# Recognition of a response regulator receiver domain by a nanobody

The target is a response regulator receiver domain-containing protein from Roseobacteraceae, possibly one domain of a longer chain. The binder is a 123-residue nanobody.

Target sequence: MNNAFDGATVLILEDEAIISFDLELTAQDLGAARTVCAFSLREARDAVDAGRFDIAILDVNLPDGSSEALASRLEATGTLVIFHTGHGDPDTLGAHCPSAGFVAKPSSPQQIAAEAARLRAAAT

Starting nanobody: QVQLQESGGGLVQAGGSLRLSCAASGRTSSLYVMGWFRQAPGKEREFVTAILLLSGSTNYADSVKGRFTISRDNAKNTAYLQMNSLKPEDTAVYYCAGYSRGSYGGVLDLQYWGQGTQVTVSS

Predicted starting complex, target first:
Amino acid sequence: MNNAFDGATVLILEDEAIISFDLELTAQDLGAARTVCAFSLREARDAVDAGRFDIAILDVNLPDGSSEALASRLEATGTLVIFHTGHGDPDTLGAHCPSAGFVAKPSSPQQIAAEAARLRAAAT
Amino acid sequence: QVQLQESGGGLVQAGGSLRLSCAASGRTSSLYVMGWFRQAPGKEREFVTAILLLSGSTNYADSVKGRFTISRDNAKNTAYLQMNSLKPEDTAVYYCAGYSRGSYGGVLDLQYWGQGTQVTVSS
């Protein structure tokens, strides 16, 4: 199976540790080669400054700001961006991040895998 | 289906150390995360630290970074909290938490709690 996570380097931005670990487990179960967990917007910026990611799973709102600008940076470099959100206006986020995907909290691994595959197919 | 039992609490002088243990029993193969929360008198329960049991990935609250270390022994189904450089503000009941995936398979929504162990740090 050629899912978008297989062999991928994945960024996870989520400030709640348990949710972050659930997303890390999901990425690993789907075959990610490397996961990087950032627990704040600052940590995520540092990670993006330091390297490239194939997939980014981002909470929209963090205690230290919104991830929308970071998502735009990631999209500009070819990263598949998925917003993992409990409260998001997809139409508003779509205007800022037109290629991004969305998965509502709580999510399943299947929903995350399907959204990443959809984004990958659209990017070709 | 998972039972958690804390041990190792007690009274210690400021600057001292304690090591807490949390032993898990029951259906422990379903646990993916173990962690510690604490509740001081008159305050809400707050996150201290957690560890992803398979990979060893850890997360710490800012107030304990550099002083507390979480670890696990998967063969014993036990998580440990090493607390160094203790301060009076660390005084609280410390609760072990365990997390497993529920019906949805990708959400750590099954939570298990120990009964708590008192840590008191005197000046």

The target site is mostly helical, with nonpolar A17, I18, F21 and L25 lying among acidic D22, E24 and D29. Numbering is sequential along each chain and follows no antibody scheme. All structures, and every mutation's effect on binding, are computed rather than measured.

## Trial 1

Carrying S to T at position 55, in CDR2, the modelled complex appears far more stable than the starting one. Serine only grazes target E24 and Q28, whereas threonine packs against both and hydrogen-bonds to E24. Its extra methyl probably adds surface while orienting the hydroxyl. This variant becomes the template, the design on which further mutations are made.

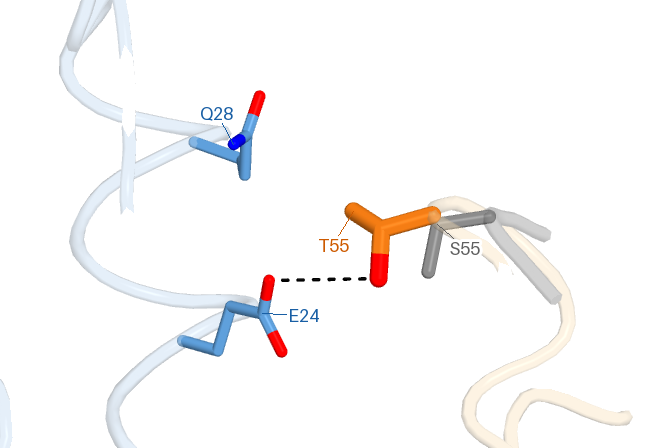
S to T at position 55, with the old side chain gray, the new one orange, and target E24 and Q28 blue. Only one of the repeated predictions is pictured each time, with dashes for its possible hydrogen bonds; only those that persist from model to model count as bonds in the text.

## Trial 2

The CDR2 variant with A to I at position 50 and L to M at position 52 shows essentially no change in predicted affinity. I50 extends beyond target F21 to A17 and I18, while M52 trades target E24 for L25. Binder F47 loses target A17, so gains and losses may cancel. The template stays.

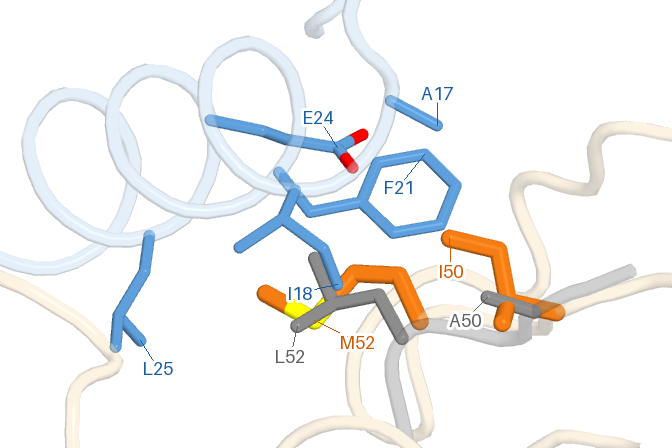
A to I at position 50 and L to M at position 52, with target A17, I18, F21, E24 and L25.

## Trial 3

Mutating S to T at position 57, in CDR2, makes the nanobody bind much the same in the prediction. Threonine retains serine's contact with target F21 and hydrogen bond to E24. Added packing against target E24 and C37 brings no evident benefit, and the mutation is set aside.

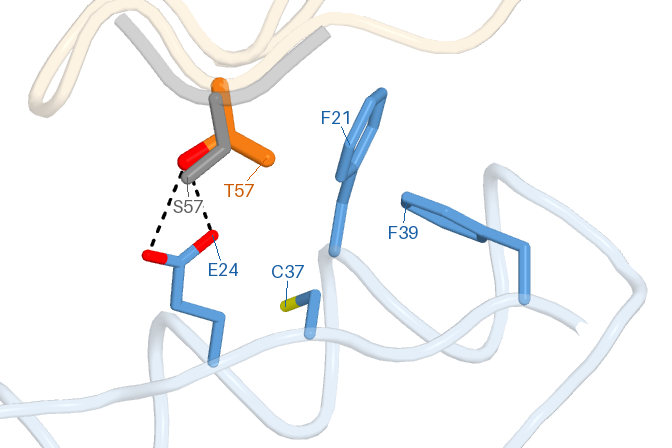
S to T at position 57, with target F21, E24, C37 and F39.

## Trial 4

With A to I at position 50 and L to V at position 52, the nanobody is predicted to end up binding far worse. No reliable pose emerges. Since I50 is tolerated beside M52, suspicion falls on valine, perhaps too short to replace leucine against target F21.

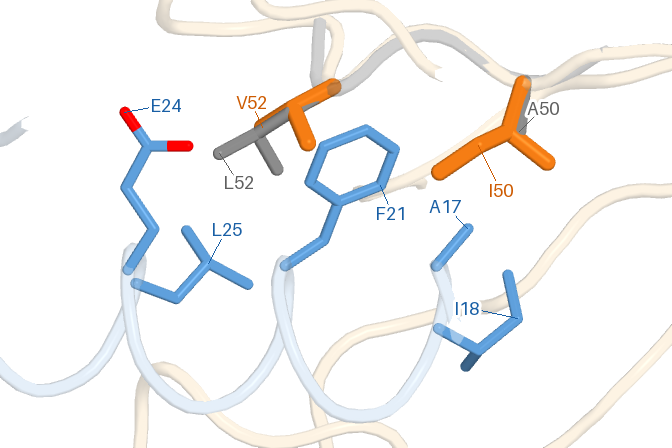
A to I at position 50 and L to V at position 52, overlaid on the template's pose near target A17, I18, F21, E24 and L25.

## Trial 5

Owing to S to F at position 57, the computed interaction is severely undermined, and the binding geometry is uncertain. Phenylalanine cannot make serine's hydrogen bond to target E24, and its ring may crowd target F21.

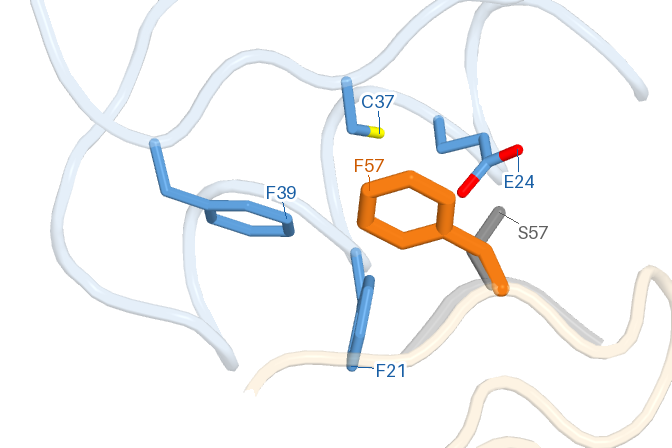
S to F at position 57, overlaid on the template's pose near target F21, E24, C37 and F39.

## Trial 6

The nanobody with V to F at position 33, in CDR1, is a far weaker predicted binder than the template. Valine rests against target F21. The variant cannot be placed with confidence, possibly because a second aromatic ring does not fit there.

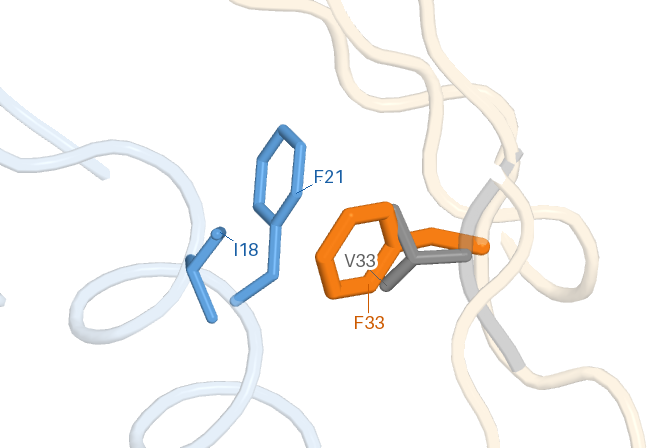
V to F at position 33, with target I18 and F21.

## Trial 7

Carrying S to R at position 57, the modelled complex appears far less stable than the template's. Arginine replaces the hydrogen bond to target E24 with a salt bridge, but binder T55 loses both its bond to that carboxylate and its contact with target Q28. The charge pair apparently cannot repay the disturbance to its neighbour.

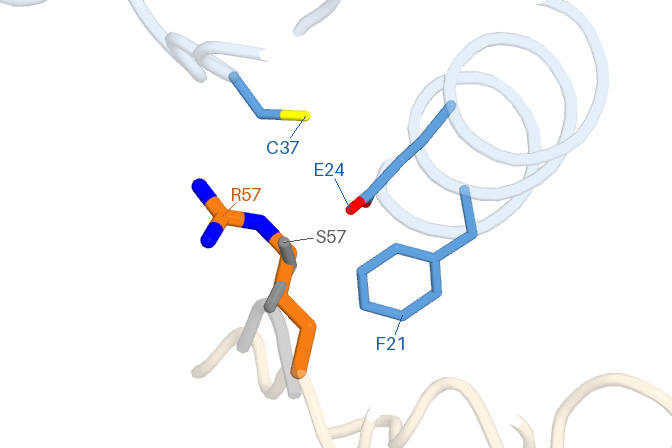
S to R at position 57, with target F21, E24 and C37.

## Trial 8

The variant with N to I at position 59 and R to I at position 101 shows a large loss in predicted affinity and has no dependable pose. In the template, N59 of CDR2 touches target A17 and F39, and R101 of CDR3 forms a salt bridge with target D29. Losing that charge is a plausible cost, but neither mutation is tested alone.

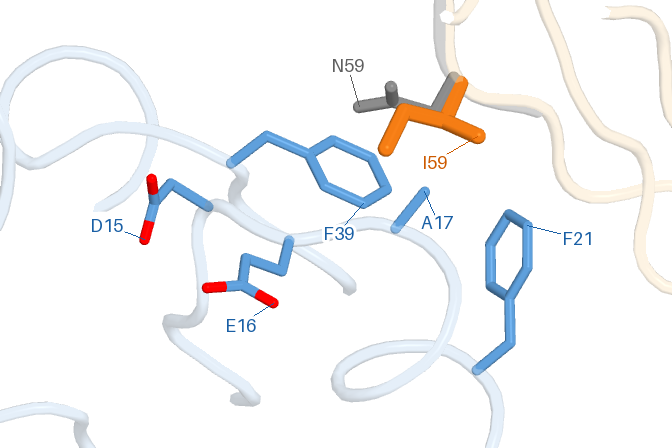
N to I at position 59, overlaid on the template's pose near target D15, A17 and F39.

## Trial 9

Mutating S to M at position 57 is expected to make the nanobody bind far worse. The pose is unresolved. Although flexible, methionine is longer than serine and offers target E24 no hydroxyl, and either difference could matter.

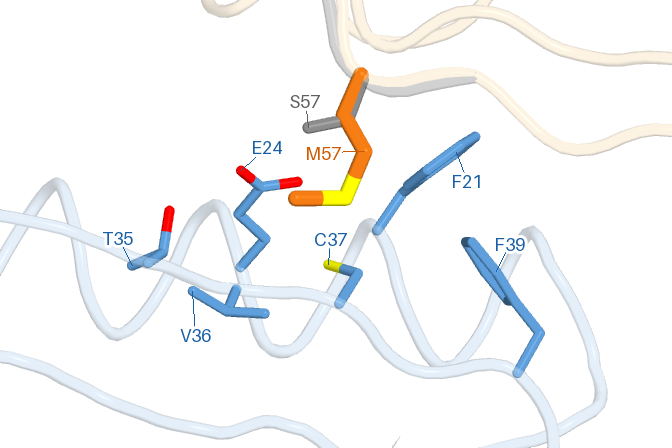
S to M at position 57, overlaid on the template's pose near target F21, E24, C37 and F39.

## Trial 10

As for Y to R at position 32 with S to H at position 57, predicted binding ends up worse. R32, in CDR1, touches target L25 as tyrosine does. Histidine keeps the hydrogen bond to target E24 but leaves F21, and binder T55 loses its own hydrogen bond. This echoes trial 7, though R32 may share the cost.

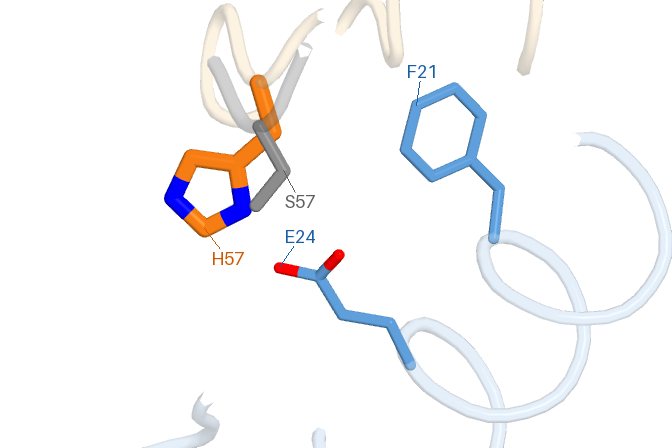
S to H at position 57, with target F21 and E24.

## Trial 11

Through I to F at position 51, in CDR2, the computed interaction is reinforced. Both residues merely brush target F21, so direct contact does not explain the gain. Binder L108 now packs against that ring, suggesting an indirect adjustment. F51 joins T55 in the template.

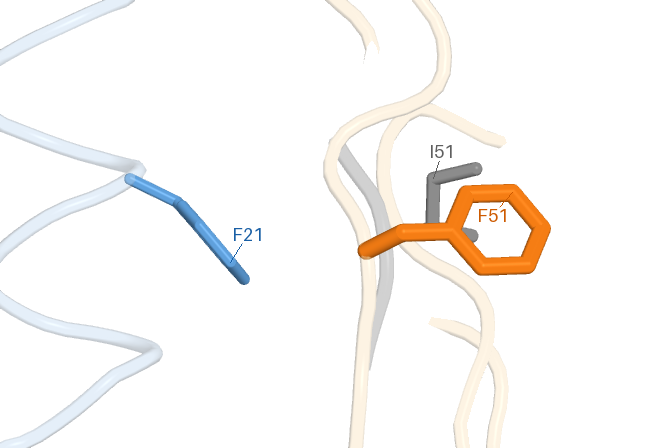
I to F at position 51, with target F21.

## Trial 12

The nanobody with S to L at position 57 and G to V at position 105 is a far weaker predicted binder than the template. In CDR3, where glycine hardly reaches the target, valine meets target D22, L23, S107, S108, P109 and I112. However, the pose shifts, and binder positions 55 and 57 both lose their hydrogen bonds to target E24. The new contacts seem a poor exchange.

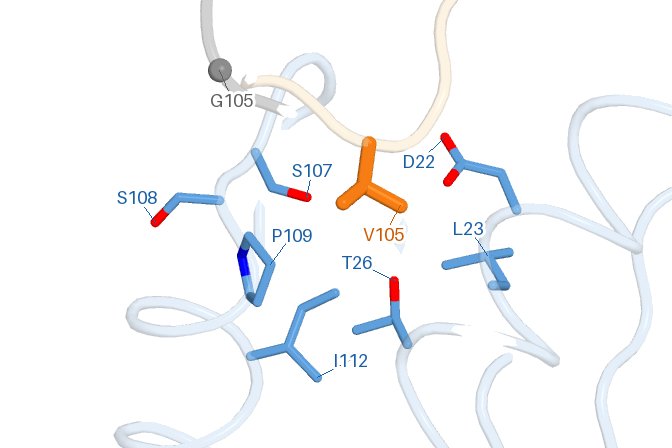
G to V at position 105, with the old binder overlaid on the new pose near target D22, L23, S107, P109 and I112.

## Trial 13

Carrying S to T at position 57 and G to S at position 105, the modelled complex appears more stable than the template's. T57 preserves the bond to target E24 and adds packing against C37 and F39, while binder A50 and L54 gain target F21 and L25, respectively. S105 makes no lasting target contact. Because T57 alone is neutral on the earlier template, the credit cannot be apportioned. Both mutations enter the template.

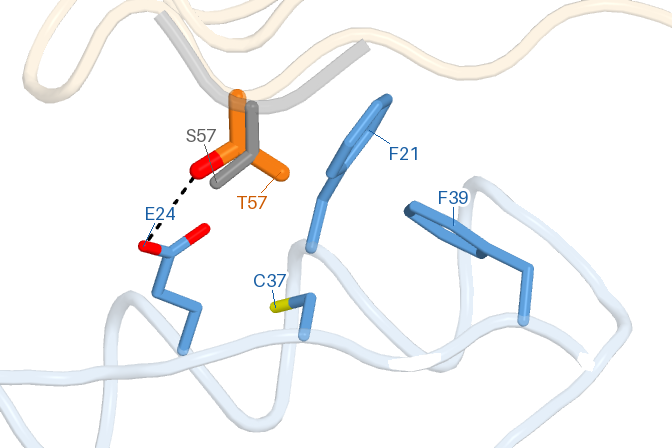
S to T at position 57, with target F21, E24, C37 and F39.

## Trial 14

The variant with T to I at position 57 shows a large loss in predicted affinity. Isoleucine still touches target F21 and F39 but gives up C37 and the hydrogen bond to E24. Binder A50 and L54 also lose contacts. Since both side chains are beta-branched, the comparison points to threonine's hydroxyl.

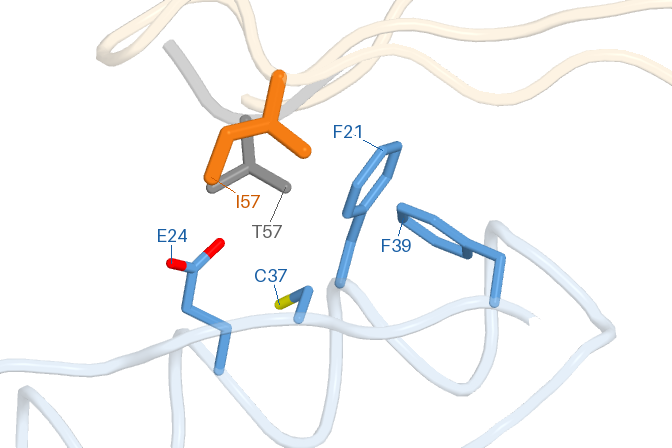
T to I at position 57, with target F21, E24, C37 and F39.

## Trial 15

Mutating R to K at position 101 makes no appreciable difference to predicted binding. Lysine loses contact with target L25 but keeps the salt bridge to D29, suggesting that charge matters more than shape here. The template retains arginine.

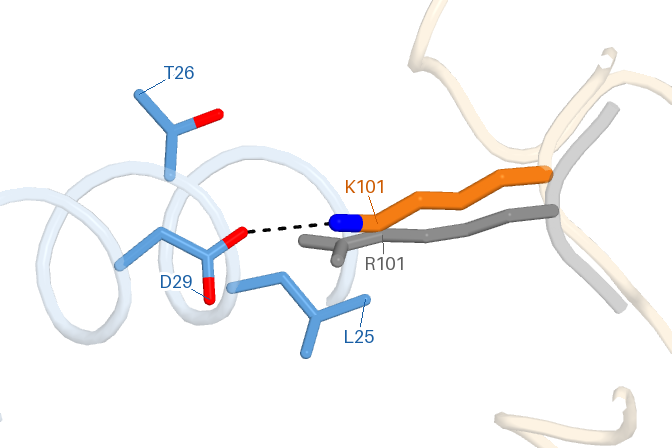
R to K at position 101, with target L25, T26 and D29.

## Trial 16

With T to I at position 55, the nanobody is expected to end up binding far worse. No convincing pose is found. Isoleucine cannot donate threonine's hydrogen bond to target E24, and may instead press hydrocarbon against the charged group.

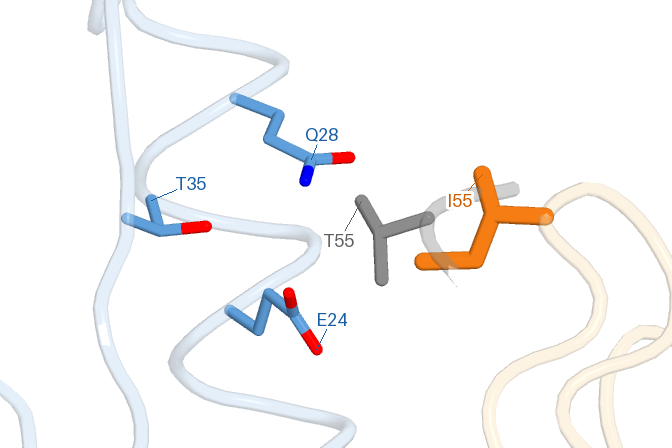
T to I at position 55, with target E24, Q28 and T35.

## Trial 17

Owing to Y to K at position 32 and L to I at position 110, the computed interaction is undermined. K32 keeps the contact with target L25, and I110, in CDR3, newly reaches target I18. The pose shifts: binder Y99 gains hydrogen bonds, but binder L108 leaves target I18 and F21. That lost packing may outweigh the gains, whichever mutation causes it.

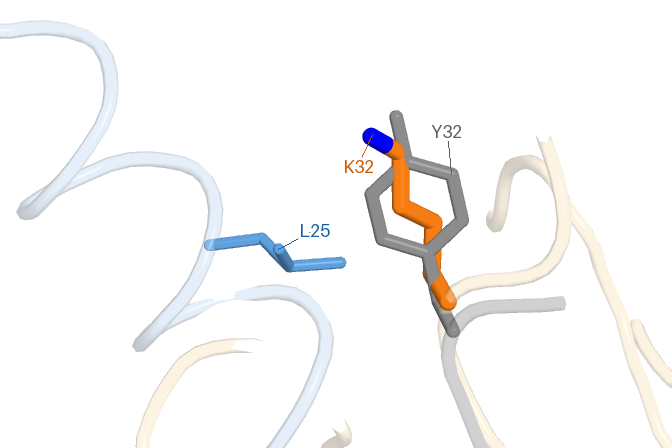
Y to K at position 32, with target L25.

## Trial 18

The nanobody with L to F at position 52 and V to I at position 107 is a far weaker predicted binder than the template. L52 lies against target F21, E24 and L25, and V107, in CDR3, against target D22. Either enlargement could crowd the interface, but without a trustworthy pose the cause remains open.

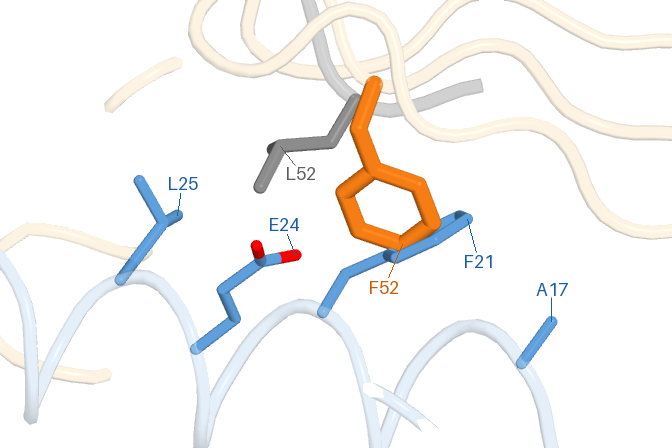
L to F at position 52, overlaid on the template's pose near target A17, F21, E24 and L25.

## The final design and the target's preferences

The best design is that of trial 13, which carries F51, T55, T57 and S105 and is predicted to bind far better than the starting nanobody.

Final sequence: QVQLQESGGGLVQAGGSLRLSCAASGRTSSLYVMGWFRQAPGKEREFVTAFLLLTGTTNYADSVKGRFTISRDNAKNTAYLQMNSLKPEDTAVYYCAGYSRGSYSGVLDLQYWGQGTQVTVSS

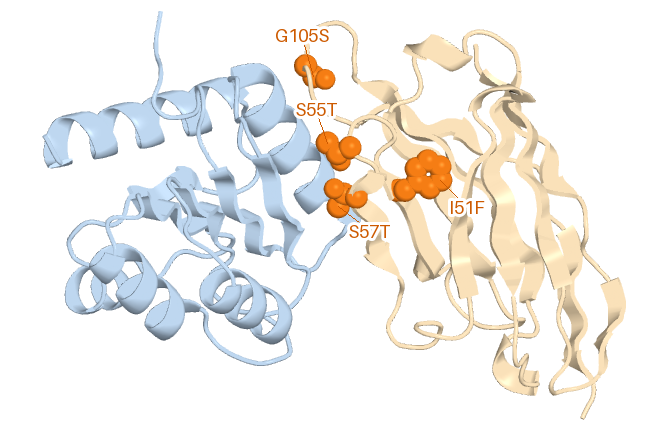
The final complex, with the target pale blue, the binder pale orange and the mutated side chains as orange spheres.

The predictions favor nonpolar cover for target A17, I18, F21 and L25, supplied by binder Y32, V33, F47, A50, L52, L54, Y99 and L108. Phenylalanine at binder position 51 seems to help indirectly. The target's acids call for polar partners: small hydroxyl-bearing residues at binder positions 55 and 57 for E24, with threonine preferred at 55, and arginine or lysine at 101 for D29. Threonine at 57 is favored together with serine at 105.

The predictions disfavor large or purely nonpolar residues at 57, isoleucine at 55 and phenylalanine at 33. Paired mutations also caution against valine or phenylalanine at 52. Above all, they favor keeping both hydroxyls on target E24 over adding contacts that displace them.